The target is a RusA family crossover junction endodeoxyribonuclease from Caulobacteraceae.

Target sequence: MTTTTSKSANALSAVLPFDPVPSPRPRVAVRGKFPTVYMPTDYMDWKKAVAAYVQDAGLSAPEGLFEAPVALDLVCHVERPKTSKLLYPKPDADNYAKSVMDAFNDSGRLWKDDCQVHDLRVRKRWAEGEPGVSFTLTYET

Starting minibinder sequence: MANPSDPEGFGLTVSRKDGKLYIILSYKGKPILEAVFNAYSREDKREYYRTAYELHQLVPKLRKLAQ

Here is the predicted structure of the unmutated complex.
């Protein structure tokens, strides 16, 4: 467990205490002859919870920097299944990044729009302790 | 803008420790409700995400009703 937050004038570091979840493929369902595109319920619940956490934890862009260019650095600490012999989590790293960016977008606190992210780094690895997402946002001043 | 905490009112925190997921609702800095979930159960994690969001939506309403 960790709720550590580090802040400076133009940077913010914290840990999301949620299992990393890769962005899934959209699903299609036919309802009354009309196709509907949707995301899985489990993913939507996860995204909503992460966005709410950002708001409740008081994580926000520094004063005056909500629309500034920002660099995002992510480390996804993934729970290792007991049966897995892989040296790394199987889901693609960019899908993990997309899910976090979508949740940050929904939070409405860290940036106006994720197009502001001009520099993105994402790493995935088996968690050595509790699973979670470590991140650093660095805003241009 | 959302205020991140209210030491004189309701607060909501989430944490993970020793294979458990915790959601704690506090009032004036004291825990009044604790929800605990098994971090290694897919079903419990689903309920944890849902519960965290539902409580998040409730807290602003509680803050208005208190004081």
């Amino acid at each position: 467990m960790t709720t550590t937050t580090s802040k400076s004038a133009n940077a913010l570091s914290a840990v999301l205490p949620f299992d990393p979840v890769p962005s899934p493929r959209p699903r299609v369902a036919v309802r009354g002859k009309f196709p509907t595109v949707y995301m899985p319920t489990d993913y939507m619940d996860w995204k909503k919870a992460v966005a709410a956490y950002v708001q409740d934890a008081g994580l926000s862009a520094p004063e005056g920097l909500f629309e500034a260019p920002v660099a995002l650095d992510l480390v996804c600490h993934v729970e290792r299944p007991k049966t897995s012999k892989l040296l790394y989590p199987k889901p693609d790293a960019d899908n993990y990044a997309k899910s976090v960016m979508d949740a940050f977008n929904d939070s409405g606190r860290l940036w106006k729009d994720d197009c502001q992210v001009h520099d993105l780094r994402v790493r995935k690895r088996w968690a050595e302790g509790e699973p979670g997402v470590s991140f650093t946002l660095t805003y241009e001043t | 803008m959302a205020n991140p905490s209210d030491p004189e009112g309701f607060g909501l925190t989430v944490s993970r420790k020793d294979g458990k997921l915790y959601i704690i609702l506090s009032y004036k800095g004291k825990p009044i409700l604790e929800a605990v979930f098994n971090a290694y159960s897919r079903e419990d994690k689903r309920e944890y995400y849902r519960t965290a969001y539902e409580l998040h939506q409730l807290v602003p309403k509680l803050r208005k009703l208190a004081q």

All structures and changes in binding described here are computational predictions rather than experimental measurements.

The first mutant, Tyr40Thr/Tyr49Gln/His56Ser, is predicted to weaken binding relative to the starting design. It replaces three aromatic side chains of the binder, one in a loop and two on the helix, with smaller polar ones. Neither design can be placed reliably on the target, so no contacts explain the difference. The starting design remains the parent sequence, meaning the best design so far, from which each mutant is made and against which it is judged.

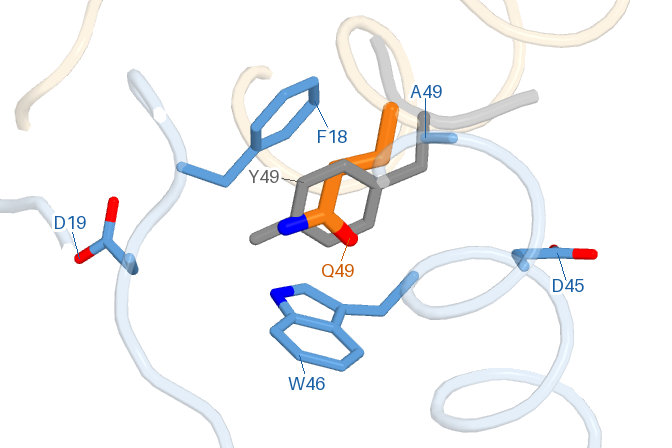
Tyr49Gln is shown with the old side chain in gray, the new one in orange, and target residues including Phe18, Asp45 and Trp46 in blue. Throughout, dashed lines are the polar contacts of just the one model drawn; only those that persist from model to model count as bonds in the text.

Tyr49Glu alone is predicted to be deleterious. Again there is no dependable bound structure to inspect. Since both mutants lacking Tyr49 fare worse, this helix position may prefer an aromatic ring to a flexible polar side chain, and the tyrosine stays.

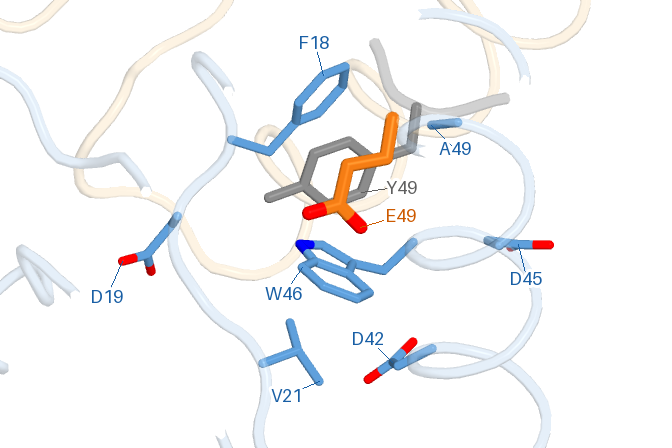
Tyr49Glu is shown with target residues including Phe18, Asp19, Asp45 and Trp46.

With His56Phe, predicted affinity increases. The binder, previously without a defined placement, now docks with Phe56 of its helix against Ala52, Tyr53 and Asp56 on a target helix. Phenylalanine is larger and less polar than histidine, and probably makes a better partner for the alanine methyl group and the tyrosine ring because it has no ring nitrogens to strip of water. The edit enters the parent sequence.

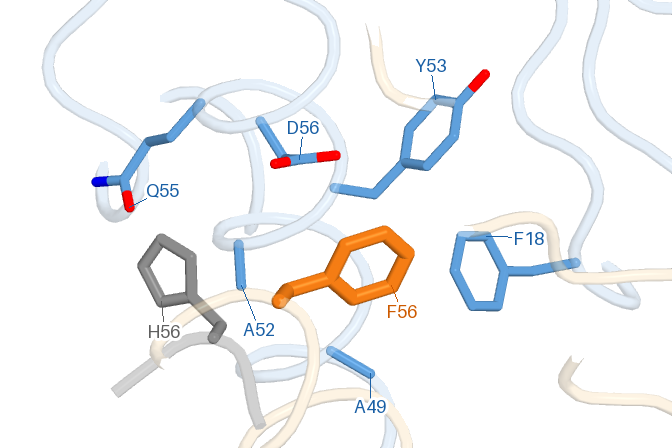
His56Phe is shown with target residues including Ala52, Tyr53 and Asp56.

Tyr53His is predicted to diminish binding. In the parent sequence, the binder's Tyr53 rests against target Lys48 and Ala52, whereas the mutant has no well-defined position on the target. A smaller, more polar ring plausibly covers the alanine and the hydrocarbon stem of the lysine less well. The edit is dropped.

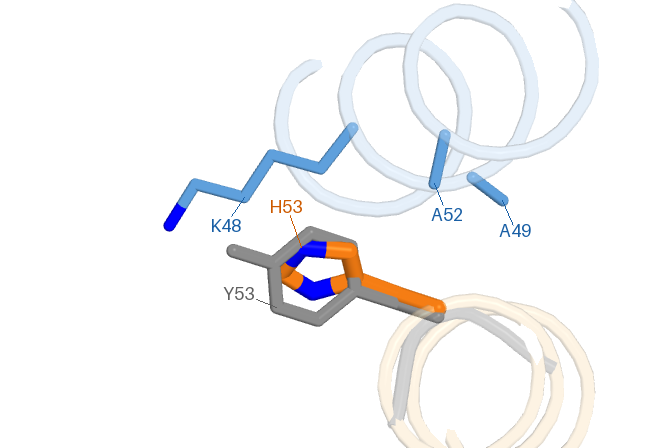
Tyr53His is shown with target Lys48, Ala49 and Ala52.

Arg16Met/Arg63Glu gives a large predicted loss. Binder Arg16, on the first strand, forms salt bridges with target Asp19 and Glu79 and lies against Pro131, while Arg63, on the helix, pairs with target Asp56. Methionine removes the first charge, glutamate reverses the second, and the complex is no longer modelled with confidence. Poorer charge matching with an acidic surface is the likely cause, although the two edits cannot be weighed separately.

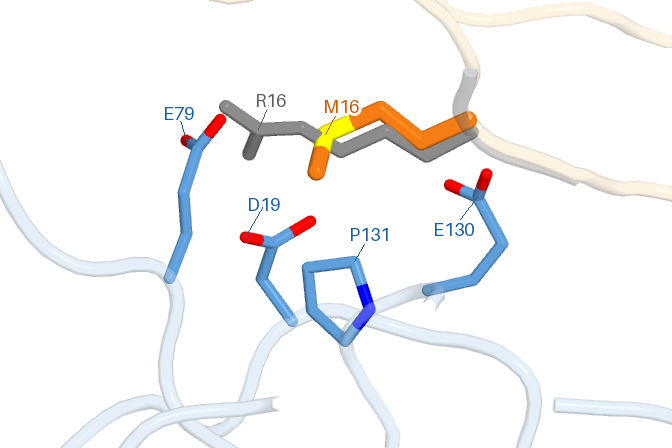
Arg16Met is shown with target Asp19, Glu79, Glu130 and Pro131.

For Val14Met/Lys17Asn, both on the first strand, predicted affinity decreases. Binder Val14 sits against Pro17 and Phe18 in a target loop, and Lys17 only grazes target Glu130. The mutant does not dock reliably. Valine is compact and favors strands, so a long, flexible methionine may fit poorly, but the loss of the lysine's charge could also contribute.

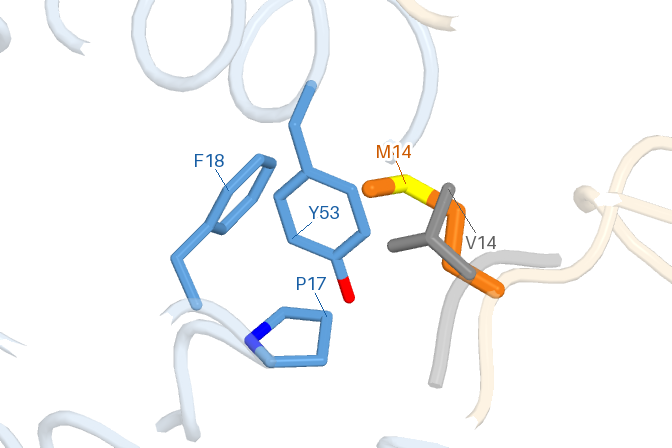
Val14Met is shown with target Pro17, Phe18 and Tyr53.

Tyr48Trp/Tyr53Leu/Arg63Asp is predicted to weaken binding greatly. Before these helix edits, binder Tyr48 brushes target Pro17 and Phe18, Tyr53 covers target Lys48 and Ala52, and Arg63 pairs with target Asp56. Afterward, no trustworthy arrangement is found. As with Arg63Glu, an acid replaces the partner of a target aspartate, which suggests repulsion, though added bulk at position 48 and the missing ring at 53 are also candidates.

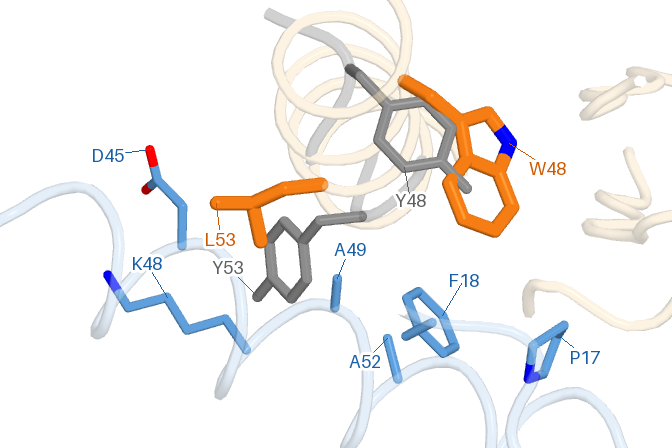
Tyr48Trp and Tyr53Leu are shown with target residues including Pro17, Phe18, Lys48 and Ala52.

Arg16Trp/Arg46Glu is predicted to be strongly deleterious. Tryptophan cannot reproduce the salt bridges from binder Arg16 to target Asp19 and Glu79, and glutamate puts a negative charge where Arg46, on the helix, pairs with target Asp42. The binder's placement becomes uncertain. Neither edit is isolated, but the result again fits a site that favors positively charged partners.

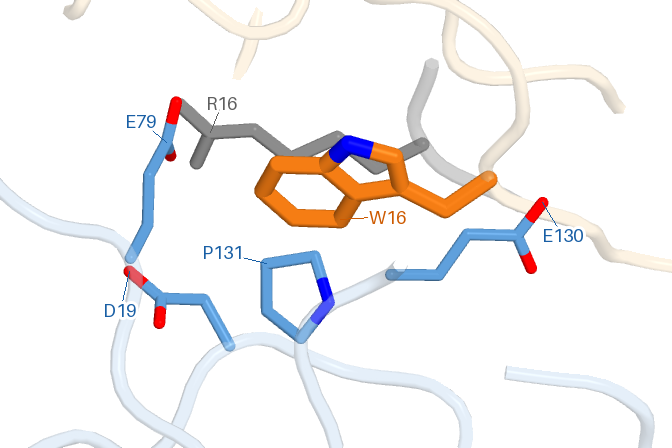
Arg16Trp is shown with target Asp19, Glu79, Glu130 and Pro131.

With Tyr53Trp/Phe56Val, predicted affinity decreases sharply. The two original rings lie about one helical turn apart and both meet target Ala52, together spanning the target helix from Lys48 to Asp56. The mutant has no clear binding mode. Enlarging one side chain while shrinking the other may spoil this shared surface, and valine is also less suited to a helix. The parent sequence still carries only His56Phe.

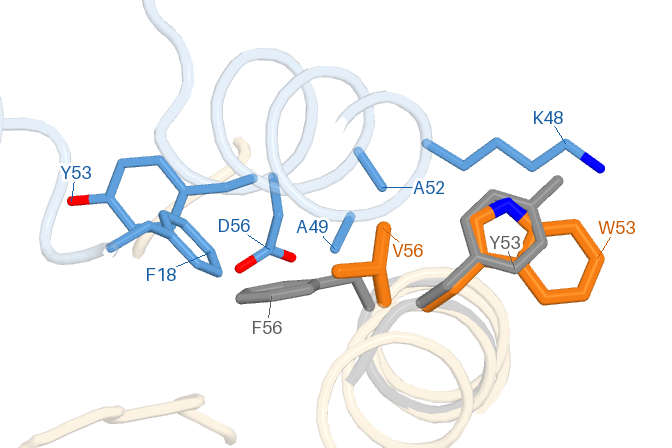
Tyr53Trp and Phe56Val are shown with target residues including Lys48, Ala52, Tyr53 and Asp56.

Leu12Val, on the first strand, is predicted to boost binding. Leu12 has no consistent contact with the target, and Val12 only just reaches target Asp56, which hardly explains the result. Elsewhere, however, binder Phe56 gains a contact with target Phe18. The smaller, strand-favoring valine may therefore act indirectly, adjusting how the binder's strand and helix settle onto the site. The edit is carried forward.

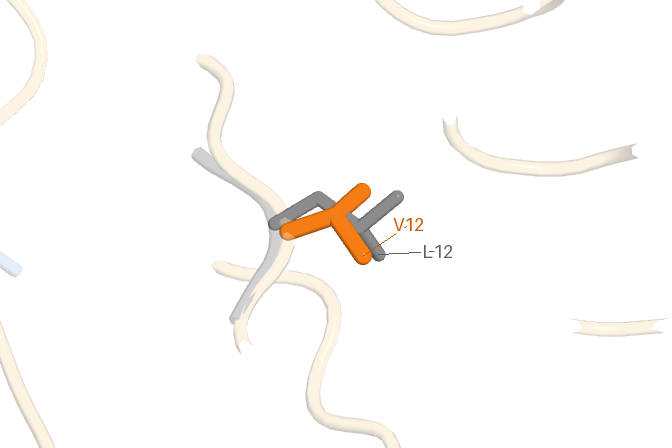
Leu12Val is shown with no target residue close enough to be drawn.

Tyr48Leu/Arg50Lys is predicted to diminish binding substantially. Binder Tyr48 makes only glancing contact with target Pro17 and Phe18, whereas Arg50 both lies against target Asp45 and forms a salt bridge with it. The mutant cannot be positioned with confidence, even though its charge is unchanged. Lysine may be a poor substitute for arginine's broad, flat guanidinium group, or Tyr48, also replaced in an earlier large predicted loss, may matter more than its contacts suggest.

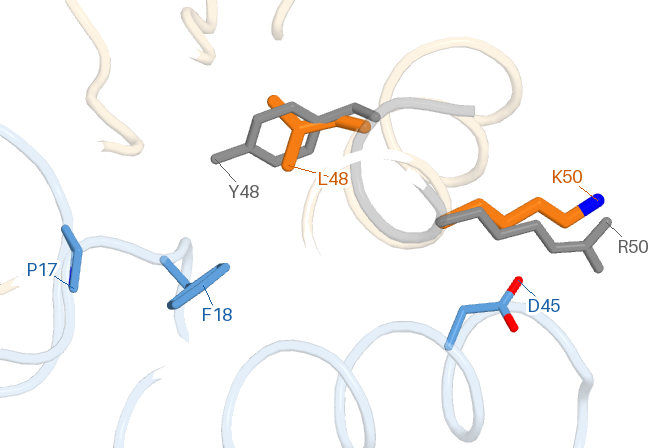
Tyr48Leu and Arg50Lys are shown with target Pro17, Phe18 and Asp45.

Tyr53Phe/Pro60Lys yields a predicted gain. Binder Phe53 keeps the tyrosine's contacts with target Lys48 and Ala52, so the hydroxyl appears dispensable. Pro60 lightly touches target Asp56, while its replacement, Lys60, lies near target Arg109, a pairing of like charges that does not explain an improvement. Removing a proline may instead steady the binder helix, because proline cannot donate a backbone hydrogen bond. Either edit could be responsible, and both join the parent sequence.

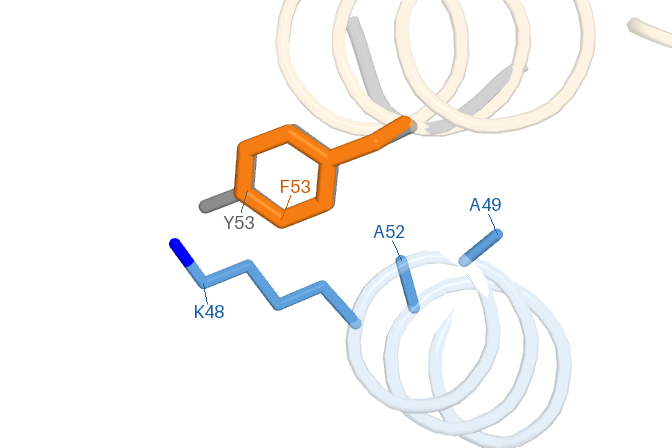
Tyr53Phe is shown with target Lys48, Ala49 and Ala52.

Arg16Asn/Leu21His/Gln57Lys is predicted to weaken binding. Binder Asn16 still meets target Pro131, hydrogen-bonds to the backbone of Pro17 and uses its own backbone to bond with Glu130, but the salt bridges to Asp19 and Glu79 are gone. Position 21, on the second strand, trades a marginal contact with target Asp19 for one with Glu79, and position 57, on the helix, loses its light touch on target Ala52 and Gln55.

Elsewhere, binder Tyr40, Lys45 and Ala52 gain contacts with target Lys82, Asp19 and Phe18, respectively, while binder Tyr49 loses target Ala49. One reading is that the new interactions do not repay the loss of an arginine that bridges two acids, though the other edits may share the cost. None of the three is kept.

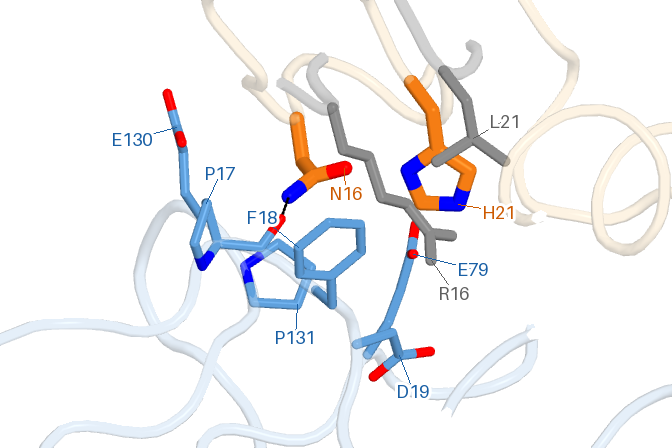
Arg16Asn and Leu21His are shown with target residues including Pro17, Asp19, Glu79, Glu130 and Pro131.

Lys17Asn/Tyr40His gives a predicted loss. In the binder loop, Tyr40 both hydrogen-bonds to target Glu79 and rests against it, whereas His40 retains only the hydrogen bond. Asn17 skims target Glu130, where Lys17 has no persistent contact in this parent sequence. Binder Lys45 gains a salt bridge to target Asp19, but Val14 loses target Pro17. Reduced packing may explain the outcome, although Lys17Asn has now appeared in two unfavorable mutants and cannot be assumed harmless. The parent sequence is unchanged.

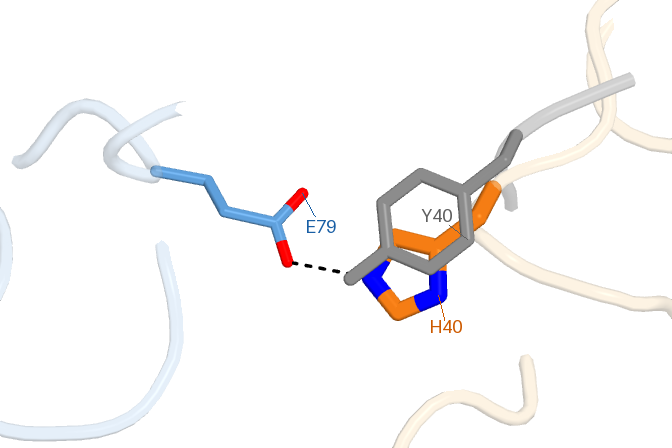
Tyr40His is shown with target Glu79.

Met1Gln/Ala52Leu/Ala66Leu is predicted to strengthen binding. On the binder helix, Ala52 makes no lasting contact, but the longer Leu52 reaches target Phe18, giving that ring a nonpolar partner. Positions 1 and 66, near the chain ends, have no stable target contact before or after. Binder Lys45 also gains a salt bridge to target Asp19, while Val14 loses contact with target Phe18. Leu52 offers the most direct explanation, but it is not tested alone, and all three edits are carried forward.

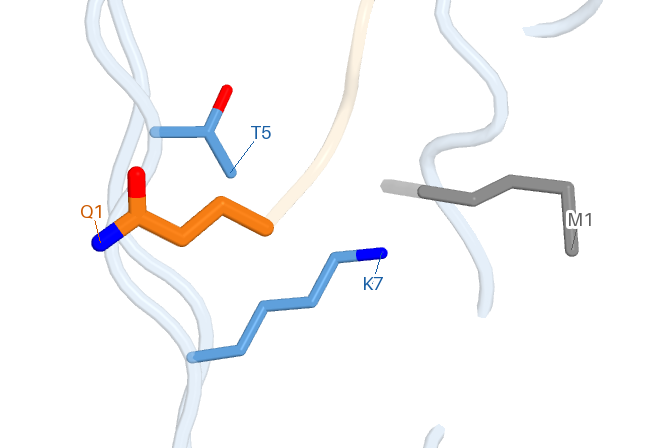
Met1Gln is shown with target Thr5 and Lys7.

Ser5Ala is predicted to be neutral. This position lies in the binder's N-terminal loop, and neither residue engages the target consistently, so removing the hydroxyl presumably changes little at the interface. The parent sequence keeps its serine.

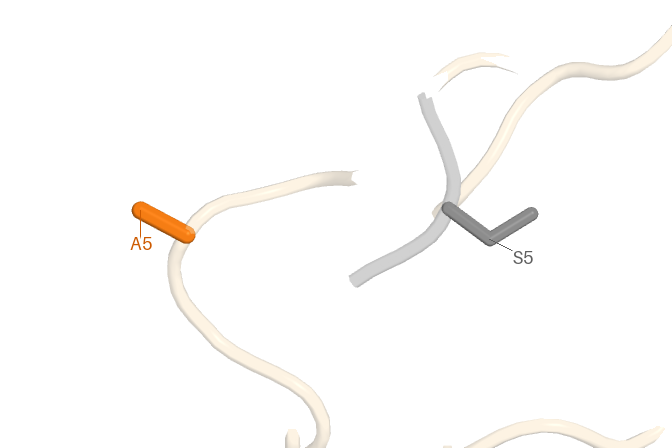
Ser5Ala is shown with no target residue near enough to be drawn.

Phe56Glu is predicted to diminish binding severely. Binder Phe56 lies against target Ala52, Tyr53 and Asp56, and with glutamate in its place no reliable complex emerges. The edit probably costs twice, removing a ring from a partly nonpolar patch and bringing a carboxylate close to the target's Asp56. Phenylalanine is retained.

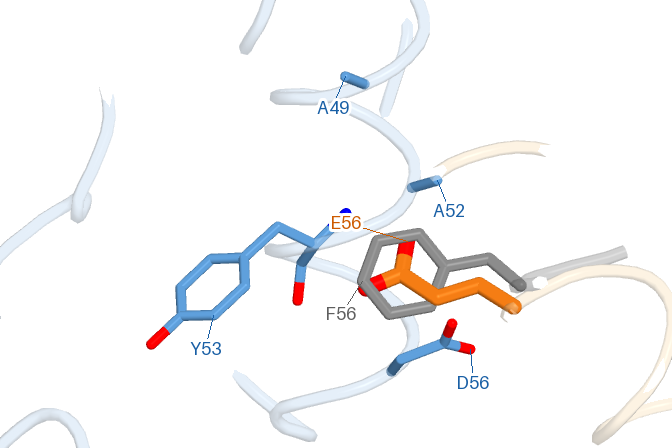
Phe56Glu is shown with target Ala49, Ala52, Tyr53 and Asp56.

The best design overall is Met1Gln/Leu12Val/Ala52Leu/Tyr53Phe/His56Phe/Pro60Lys/Ala66Leu, which has a confidently modelled interface and a large predicted gain over the starting design.

Final sequence: QANPSDPEGFGVTVSRKDGKLYIILSYKGKPILEAVFNAYSREDKREYYRTLFELFQLVKKLRKLLQ

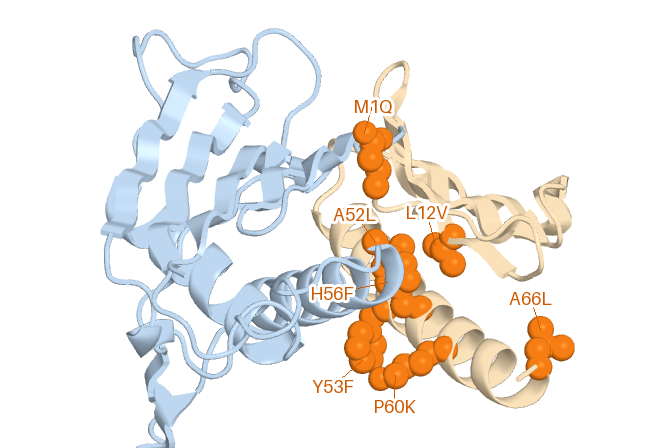
The whole final complex is shown with the target in pale blue, the binder in pale orange and the side chains that differ from the start as orange spheres.

Against this target, the predictions favor a binder with an aromatic and aliphatic contact face. The clearest preference is for phenylalanine at binder position 56, against target Ala52, Tyr53 and Asp56. Beside it, position 53 suits phenylalanine or tyrosine over target Lys48 and Ala52, and binder Tyr49 lies among target Phe18, Asp45, Trp46 and Ala49. Binder Leu52 and Val14 extend the nonpolar contact to target Phe18 and Pro17, respectively, and valine is preferred to leucine at position 12, perhaps for indirect reasons.

Around this face, the predictions favor positive side chains opposite the target's acids. Binder Arg16 pairs with Asp19 and Glu79, Lys45 with Asp19, Arg42 and Arg46 with Asp42, Arg50 with Asp45, and Arg63 with Asp56, while binder Tyr40 adds a hydrogen bond to Glu79. Support for these pairings comes from modelled contacts and combined edits, so their individual worth is uncertain. Proline at helix position 60 and replacements of Tyr48 may be best avoided, with the same reservation. The predictions weigh most clearly against glutamate at 49 or 56, histidine at 53 or 56, and sets of edits that remove or reverse the positive charges facing the target's acidic residues.